Biochemist: Our target is an anti-sigma factor antagonist from Paenibacillaceae, and the binder is a nanobody.

Target sequence: MFTYRLELIGQQITVYCEGDIDIDAGDTFEEQLEPELSEASNIILNLGAVQFVDSSGIGLLIKLVQDLQEQERQVWIEQTQPEVMEVFQLLQLDEILGKDTFR

Starting nanobody: ELQLVESGGGLVQAGGSLTVSCAASGDISILDAMGWSRQAPGKERELVAEIERDGSTNYADTVKGRFTISRDNAKNTLYLQMNSLKPEDTAMYYCAAEREGENRSIAHWGQGTQVTVSG

In silico complex, binder last:
């Protein structure tokens, strides 16, 4: 189950993601999270409490980040756990999104 | 979107009193909680005081008995009355407002107001 906490400060939003990012997270991403990010200039996705991401979850992350980047917003991914980062690297997510996105 | 603006910070002598305020751009009566946190240089942000929708309050042990949180829903304003101030109370004081949802929570933060206690 995917849950999140938003912290809003001025034009920056930090999204503290928690749980699993898989196909069941799709509606939460599209219907709740994406609209809530619509006004932010700087977005930080903190994955420190995300323990599992599958191929469907990778697709959700790619879509979210690329849509925000196309709108010329600053997007960063932080605190990715080692096991999840291995999946990201296997699927070349850092090349797809840009290595500077991960910090 | 909800905006929070703190004011009332400044320089005060040890043993003195100060009230900081947080003005909200929207209706605060629907929020699940509001509160004050502070951050001193080189330290992590810490919760100072919190007031829930039902009026229940919580305080950090370091301020209990000296600080009082309150809010005025008609003015959409949160207050922190600080008495018996000590140099260790010196920090940037941030207002926060929280809303809970089924699978997420949202916290809005202000930019902070500096409180400096000398002597």
């Amino acid at each position: 189950m995917f849950t999140y906490r938003l912290e809003l400060i001025g034009q920056q939003i930090t999204v503290y993601c928690e749980g699993d990012i898989d196909i069941d997270a799709g509606d939460t991403f599209e219907e709740q999270l994406e609209p809530e990010l619509s006004e932010a200039s700087n977005i930080i996705l903190n994955l420190g409490a995300v323990q599992f991401v599958d191929s469907s979850g990778i697709g959700l992350l790619i879509k979210l980040v690329q849509d925000l980047q196309e709108q010329e917003r600053q997007v960063w991914i932080e605190q990715t756990q080692p096991e999840v980062m291995e999946v990201f690297q296997l699927l070349q997510l850092d090349e797809i999104l840009g290595k500077d996105t991960f910090r | 979107e909800l905006q929070l603006v703190e004011s009332g910070g400044g320089l005060v002598q040890a043993g003195g009193s100060l009230t900081v305020s947080c003005a909200a751009s929207g209706d605060i009566s629907i929020l699940d909680a509001m509160g004050w946190s502070r951050q001193a240089p080189g330290k992590e942000r810490e919760l100072v005081a919190e007031i829930e929708r039902d009026g229940s309050t919580n305080y950090a042990d370091t301020v209990k008995g000296r600080f009082t949180i309150s809010r005025d829903n008609a003015k959409n304003t949160l207050y922190l009355q600080m008495n018996s101030l000590k140099p260790e109370d010196t920090a940037m004081y941030y207002c926060a407002a929280e809303r809970e949802g089924e699978n997420r929570s949202i916290a809005h933060w202000g930019q902070g107001t500096q409180v400096t206690v000398s002597g």

Where is the site?

Structural biologist: Along a strand near the target's N-terminus and a neighbouring helix. All structures and binding outcomes here are computational predictions, not assay results. With each chain numbered sequentially, the nanobody's CDR3 residues N103, S105 and A107 and framework W109 form backbone hydrogen bonds along target Y4, L6 and L8. Binder R104, I106, H108 and W109 rest against target Y4, L6, L8 and I9, respectively. At the target helix, N103 hydrogen-bonds to Q32 and R104 forms a salt bridge with E36.

Biochemist: The starting nanobody is the current lead. Is it a worse binder after R104V and I106R?

Structural biologist: Yes, it is predicted to bind far worse, with no reliable pose. Valine cannot keep the salt bridge to target E36, and arginine puts a charge where I106 meets hydrophobic target L6. Either could be responsible.

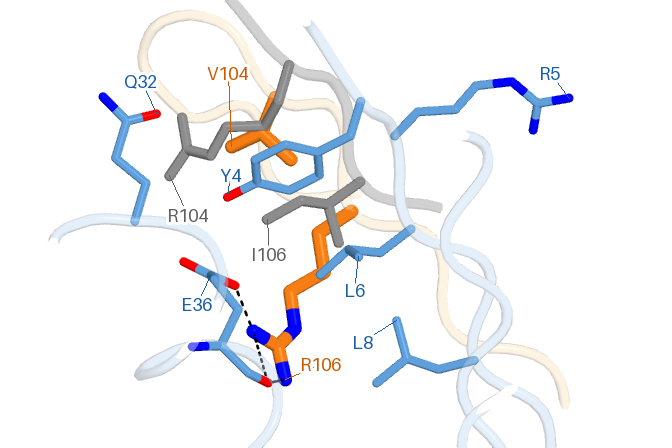
R104V and I106R near target Y4, L6 and E36, with old side chains gray, new ones orange and target residues blue. The close-ups each come from a single predicted structure, whose polar contacts are dashed; the discussion ignores those that don't recur across predictions.

Biochemist: Give me a call on R104K with I106Y: keep, cut, or indifferent?

Structural biologist: Cut; predicted binding worsens sharply, and no dependable pose emerges. Lysine preserves the charge, but it may reach target E36 less well, or tyrosine may be too bulky against target L6.

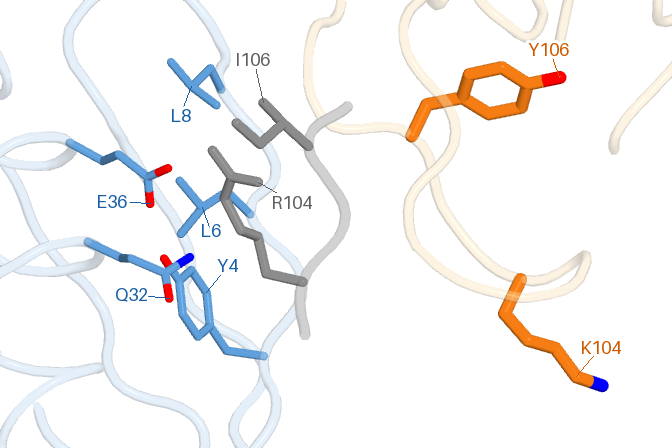
R104K and I106Y laid onto the earlier design's pose, near target Y4, L6 and E36.

Biochemist: True or false: N103V with R104H changes binding very little.

Structural biologist: False; modelled binding deteriorates greatly, leaving the placement uncertain. Valine lacks the amide that bonds to target Q32, and the shorter, mostly neutral histidine is probably a poor partner for target E36.

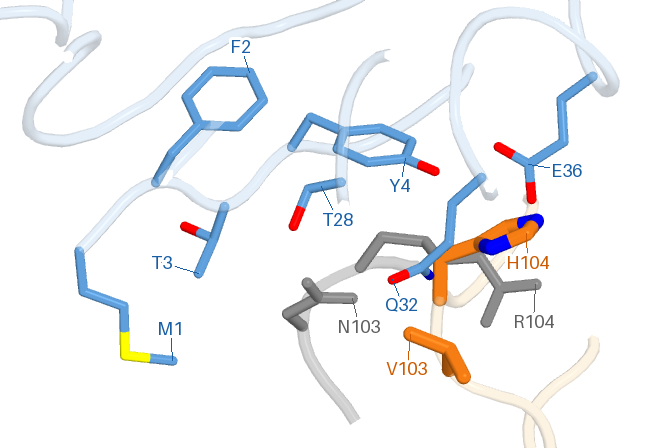
N103V and R104H overlaid on the earlier pose, beside target Y4, Q32 and E36.

Biochemist: How's binding affected by R104L and S105A?

Structural biologist: Very negatively in the prediction, with no convincing pose. S105 holds target Y4 and L6 through its backbone, which alanine shares, so I suspect the lost charge at 104, although this round cannot separate the two.

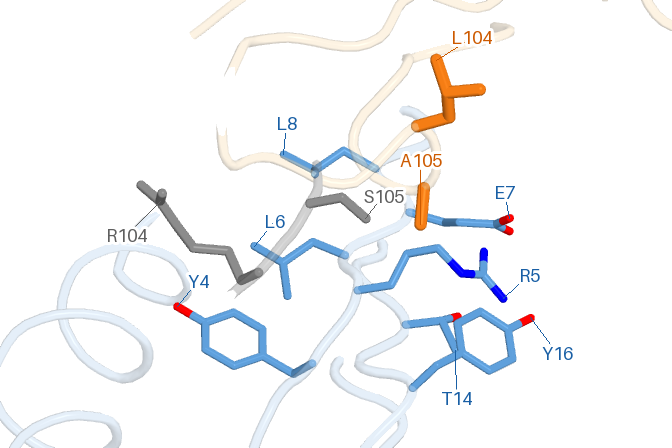
R104L and S105A placed on the earlier pose, with target Y4 and L6.

Biochemist: Does R104L with H108N make a worse binder than the current lead?

Structural biologist: Yes, much worse by prediction, and the pose is again unresolved. Leucine cannot pair with target E36, while asparagine removes the ring lying against target L8. Both losses may matter.

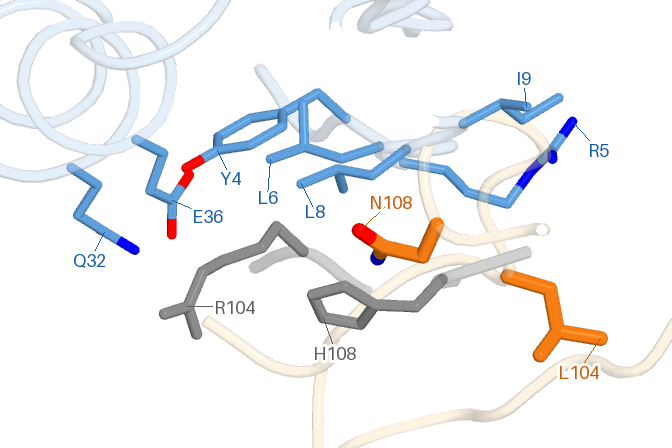
R104L and H108N superimposed on the earlier pose, near target Y4, L8 and E36.

Biochemist: Keep, cut, or indifferent on E100R with A107V?

Structural biologist: Keep; predicted binding improves, making this the current lead. V107 retains the backbone bonds to target L6 and L8 and adds packing against target R5, while binder W109 gains a hydrogen bond to target E7. Branched valine suits a strand and offers more surface than alanine, which may help. CDR3 position 100 has no stable contact before or after, but its charge reversal could contribute.

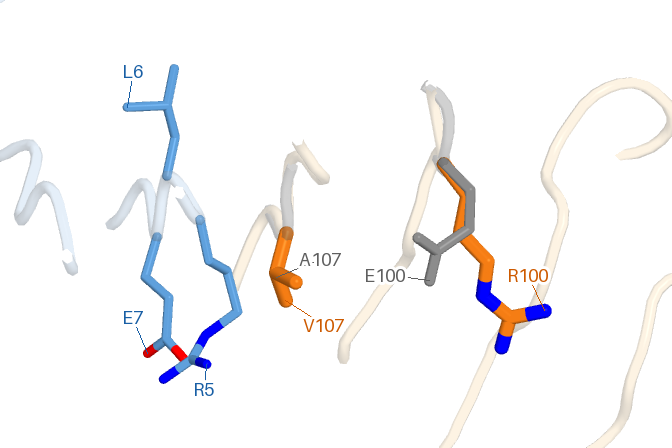
E100R and A107V, with target R5, L6 and E7.

Biochemist: True or false: against this new lead, R104Y with V107I makes little difference.

Structural biologist: False; computed binding deteriorates. Y104 lies against target Y4 and Q32 but gives up the salt bridge, and binder N103 loses its bond to Q32. I107 keeps valine's contacts. Target E36 gains a salt bridge from binder R99 and packing from binder I106, apparently without making up the loss.

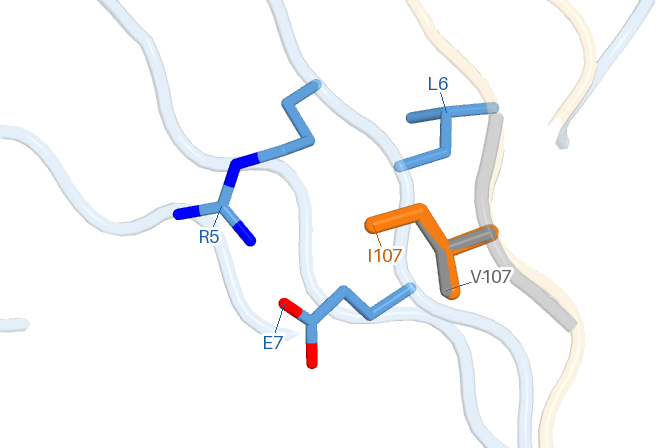
V107I beside target R5, L6 and E7.

Biochemist: What do N103I and R104S do to binding?

Structural biologist: They are predicted to weaken it greatly. I103 keeps the backbone bond to target Y4 but trades asparagine's hydrogen bonds to target T28 and Q32 for packing. S104 still meets Y4 without bridging to target E36, and binder V107 loses its packing against target R5. The polar helix face seems to need polar partners.

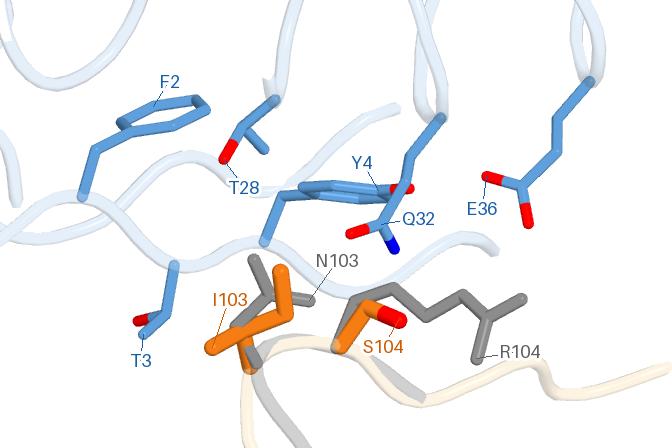
N103I and R104S among target Y4, T28, Q32 and E36.

Biochemist: Is the nanobody a worse binder after G101L and V107I?

Structural biologist: No, it is predicted to bind better and becomes the current lead. The larger I107 now lies against target E7 as well as R5. Binder R104 adds a hydrogen bond to target Y4 and packing against target Q32 and E36. Position 101 has no persistent contact either way, though replacing glycine might stiffen CDR3. Neither change can take the credit alone.

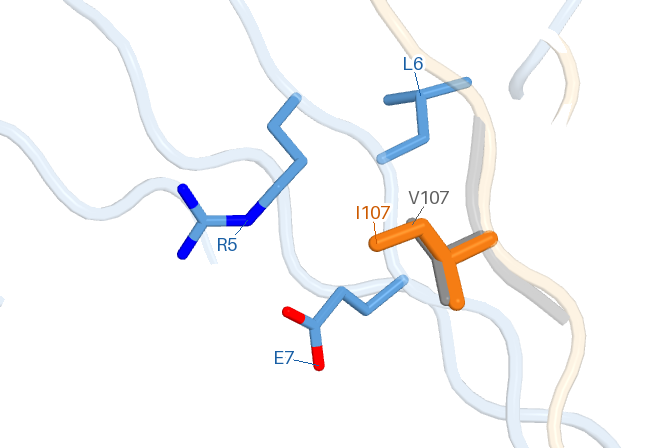
V107I with target R5, L6 and E7.

Biochemist: Your call on R104D with H108I?

Structural biologist: Cut; modelled binding worsens severely and the pose shifts. D104 only grazes target Y4 and Q32, and I108 hardly reaches target L8. Binder N103 and S105 lose their backbone bonds to Y4, and N103 its bond to Q32. Repulsion between aspartate and target E36 plausibly contributes.

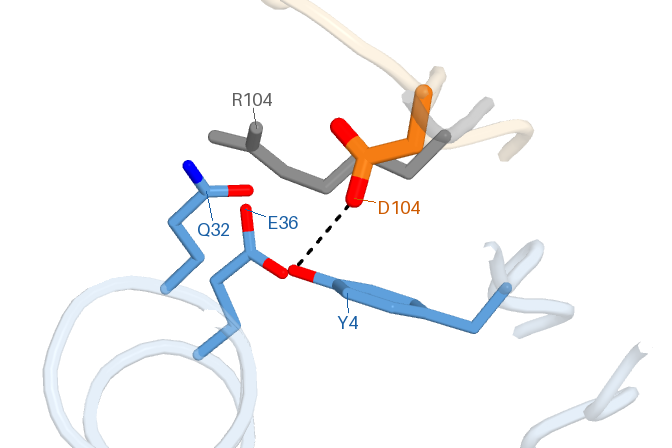
R104D near target Y4, Q32 and E36.

Biochemist: True or false: I107Q with H108L leaves binding much the same.

Structural biologist: False; predicted binding declines. Q107 keeps its backbone bonds but loses the packing against target R5 and E7, although binder W109 now leans on E7. L108 meets target L8 as histidine does, so glutamine is the likelier cause.

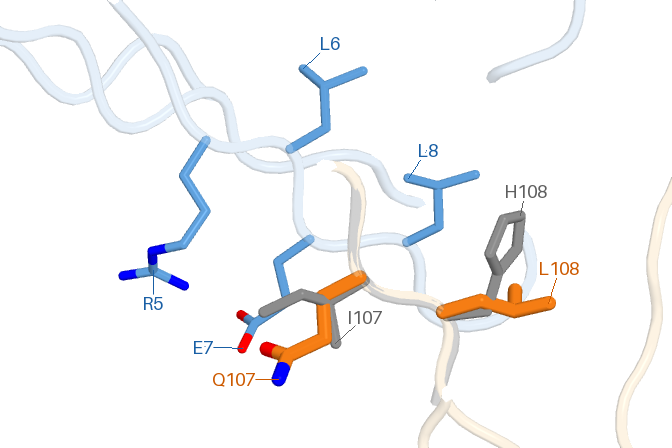
I107Q and H108L alongside target R5, E7 and L8.

Biochemist: How does binding respond to R104D and S105E?

Structural biologist: Very badly in the prediction, with no trustworthy pose. Two acidic side chains arrive where the current lead offers arginine to target E36, so a charge mismatch is a reasonable inference.

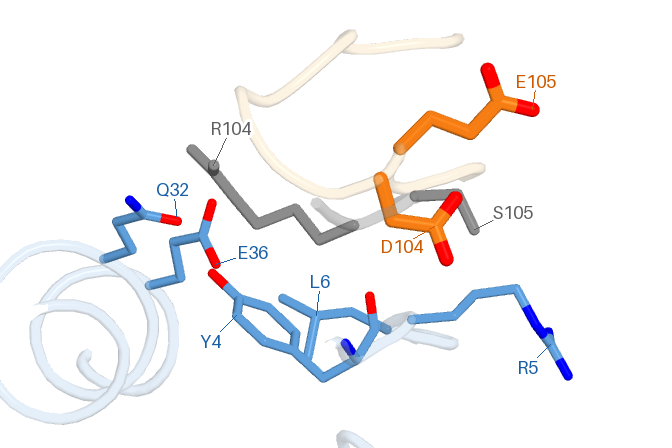
R104D and S105E with target Y4, L6 and E36.

Biochemist: Is binding worse after N103G and I107V?

Structural biologist: Yes, it is computed to be far worse. G103 makes no lasting contact, and V107 keeps only its backbone bonds. Binder R104 also loses its packing against target Q32, and S105 its backbone bond to target Y4. Valine serves well in an earlier lead, so I suspect flexible glycine frays this end of the pairing.

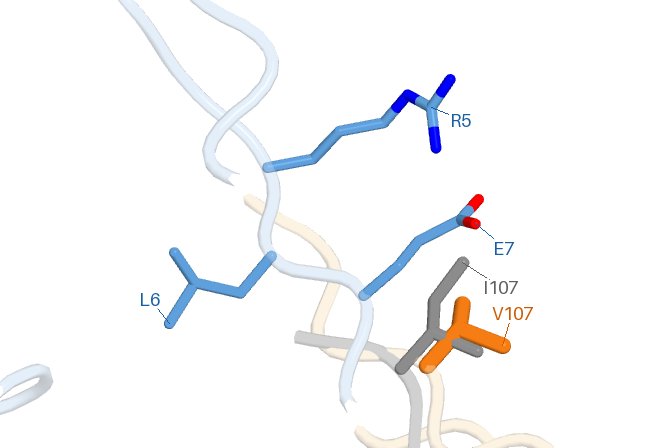
I107V next to target R5, L6 and E7.

Biochemist: N103Y with R104Q: keep, cut, or indifferent?

Structural biologist: Cut; expected binding falls steeply, and the nanobody has no clear placement. Tyrosine may be too large for asparagine's spot by target T28 and Q32, and neutral glutamine cannot form the salt bridge.

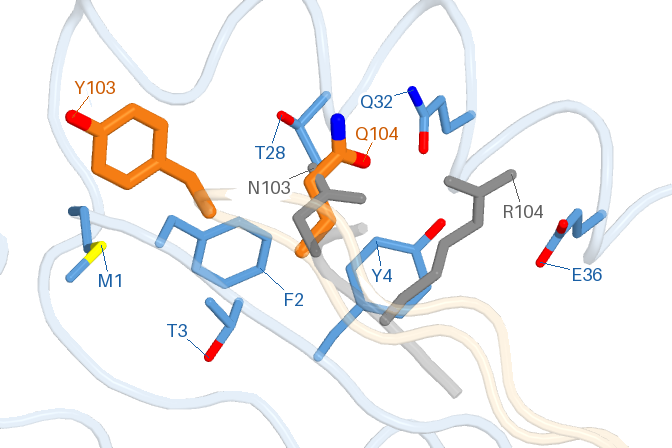
N103Y and R104Q near target Y4, T28, Q32 and E36.

Biochemist: True or false: N103F with R104D has little effect.

Structural biologist: False; predicted binding is far weaker, without a credible pose. Phenylalanine's ring cannot replace the hydrogen bonds to the target helix, and aspartate reverses the charge facing it, probably undoing both attachments.

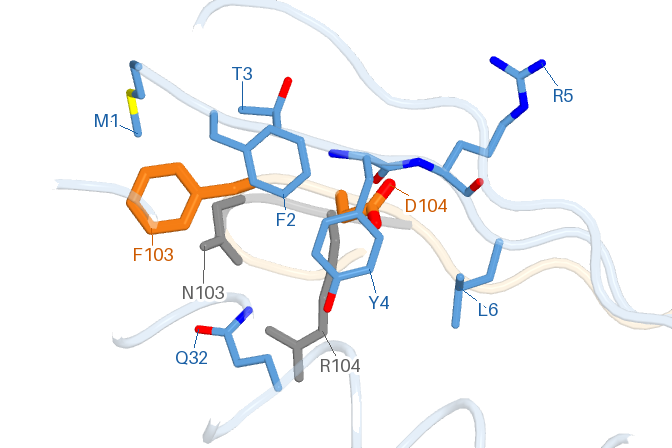
N103F and R104D laid onto the earlier pose, beside target Y4 and Q32.

Biochemist: How's binding affected by S56G and I107A?

Structural biologist: Negatively, as modelled. A107 preserves the backbone bonds but loses the packing against target R5 and E7, presumably because it is too small, and binder W109 loses its hydrogen bond to E7. Position 56, in CDR2, has no steady contact in either form.

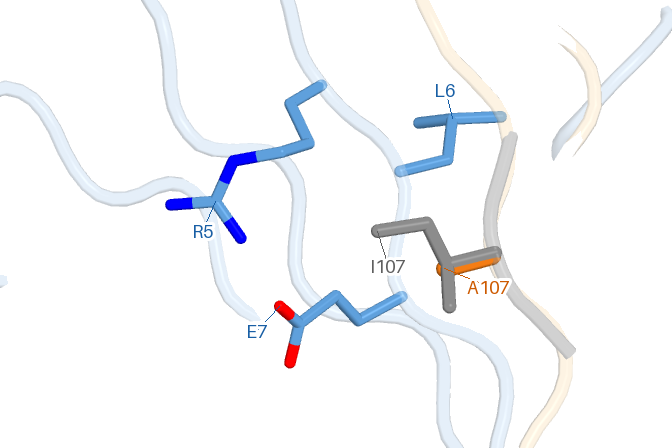
I107A beside target R5, L6 and E7.

Biochemist: Do A33K and I107T give a worse binder than the current lead?

Structural biologist: Yes, predicted binding is worse. Threonine is branched like isoleucine and keeps the backbone bonds, yet the packing against target R5 and E7 disappears, suggesting that branching alone is insufficient. Position 33, in CDR1, makes no regular contact before or after, so contacts cannot explain any part it plays.

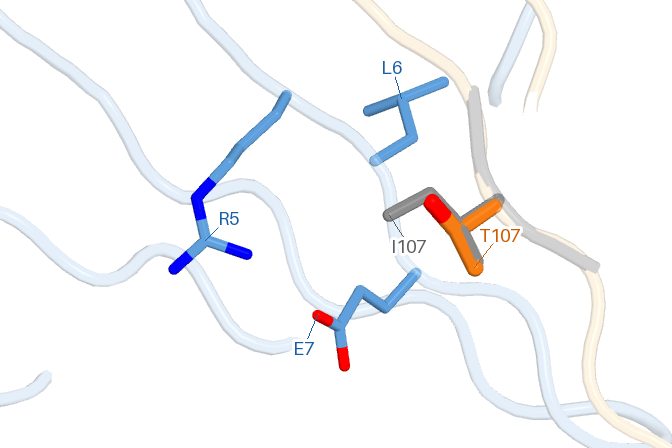
I107T near target R5, L6 and E7.

Biochemist: What's the call on N103D with I107W?

Structural biologist: Cut; computed binding worsens greatly, and no pose is reliable. Aspartate loses asparagine's hydrogen-bond donor and brings negative charge toward an acidic target helix, while tryptophan may crowd target R5 and E7.

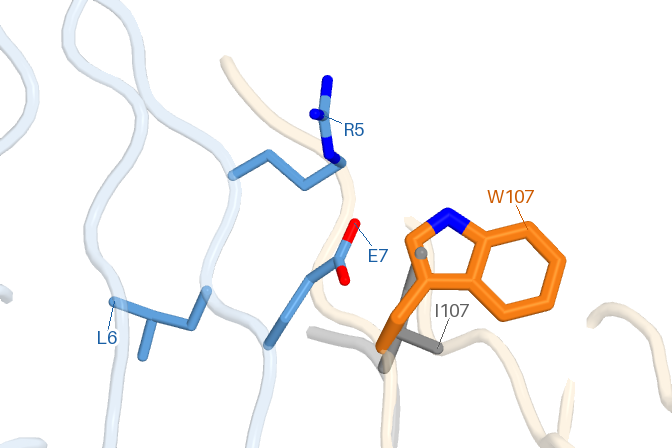
I107W overlaid on the earlier pose, with target R5, L6 and E7.

Biochemist: Which design is best overall?

Structural biologist: The one carrying E100R, G101L and A107I relative to the start. It is predicted to bind far better than the starting nanobody, with a confidently modelled interface.

Its sequence: ELQLVESGGGLVQAGGSLTVSCAASGDISILDAMGWSRQAPGKERELVAEIERDGSTNYADTVKGRFTISRDNAKNTLYLQMNSLKPEDTAMYYCAAERRLENRSIIHWGQGTQVTVSG

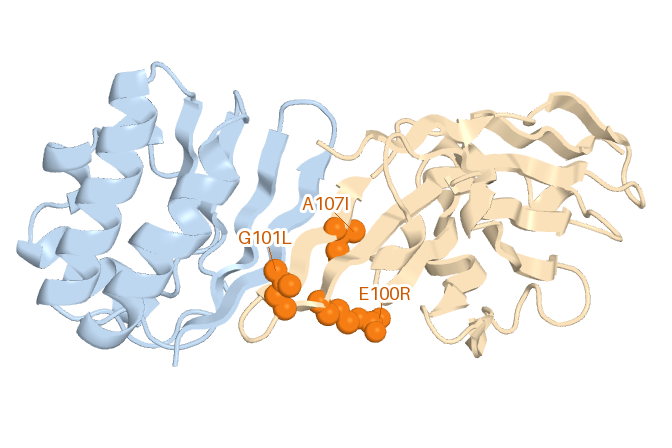
The whole final complex, with the target pale blue, the binder pale orange and side chains that differ from the start as orange spheres.

Biochemist: So what does this target want from a binder?

Structural biologist: The predictions favor an extended CDR3 whose backbone pairs with target Y4, L6 and L8 through binder positions 103, 105 and 107, continuing into framework W109. They favor a small, neutral amide at 103, asparagine, for target T28 and Q32, and arginine at 104 to lie along target Y4 and reach E36. At 107 they prefer a branched hydrophobic side chain, with isoleucine covering target R5 and E7 in the best design. Binder I106, H108 and W109 supply packing against target L6, L8 and I9. R100 and L101 accompany the gains without steady contacts of their own.

Every round pairs two changes, so these individual preferences are inferences. Still, every variant replacing N103 or R104 is predicted to bind worse. The predictions argue against removing those polar contacts, placing acidic residues opposite target E36, or making position 107 tiny, polar or very bulky.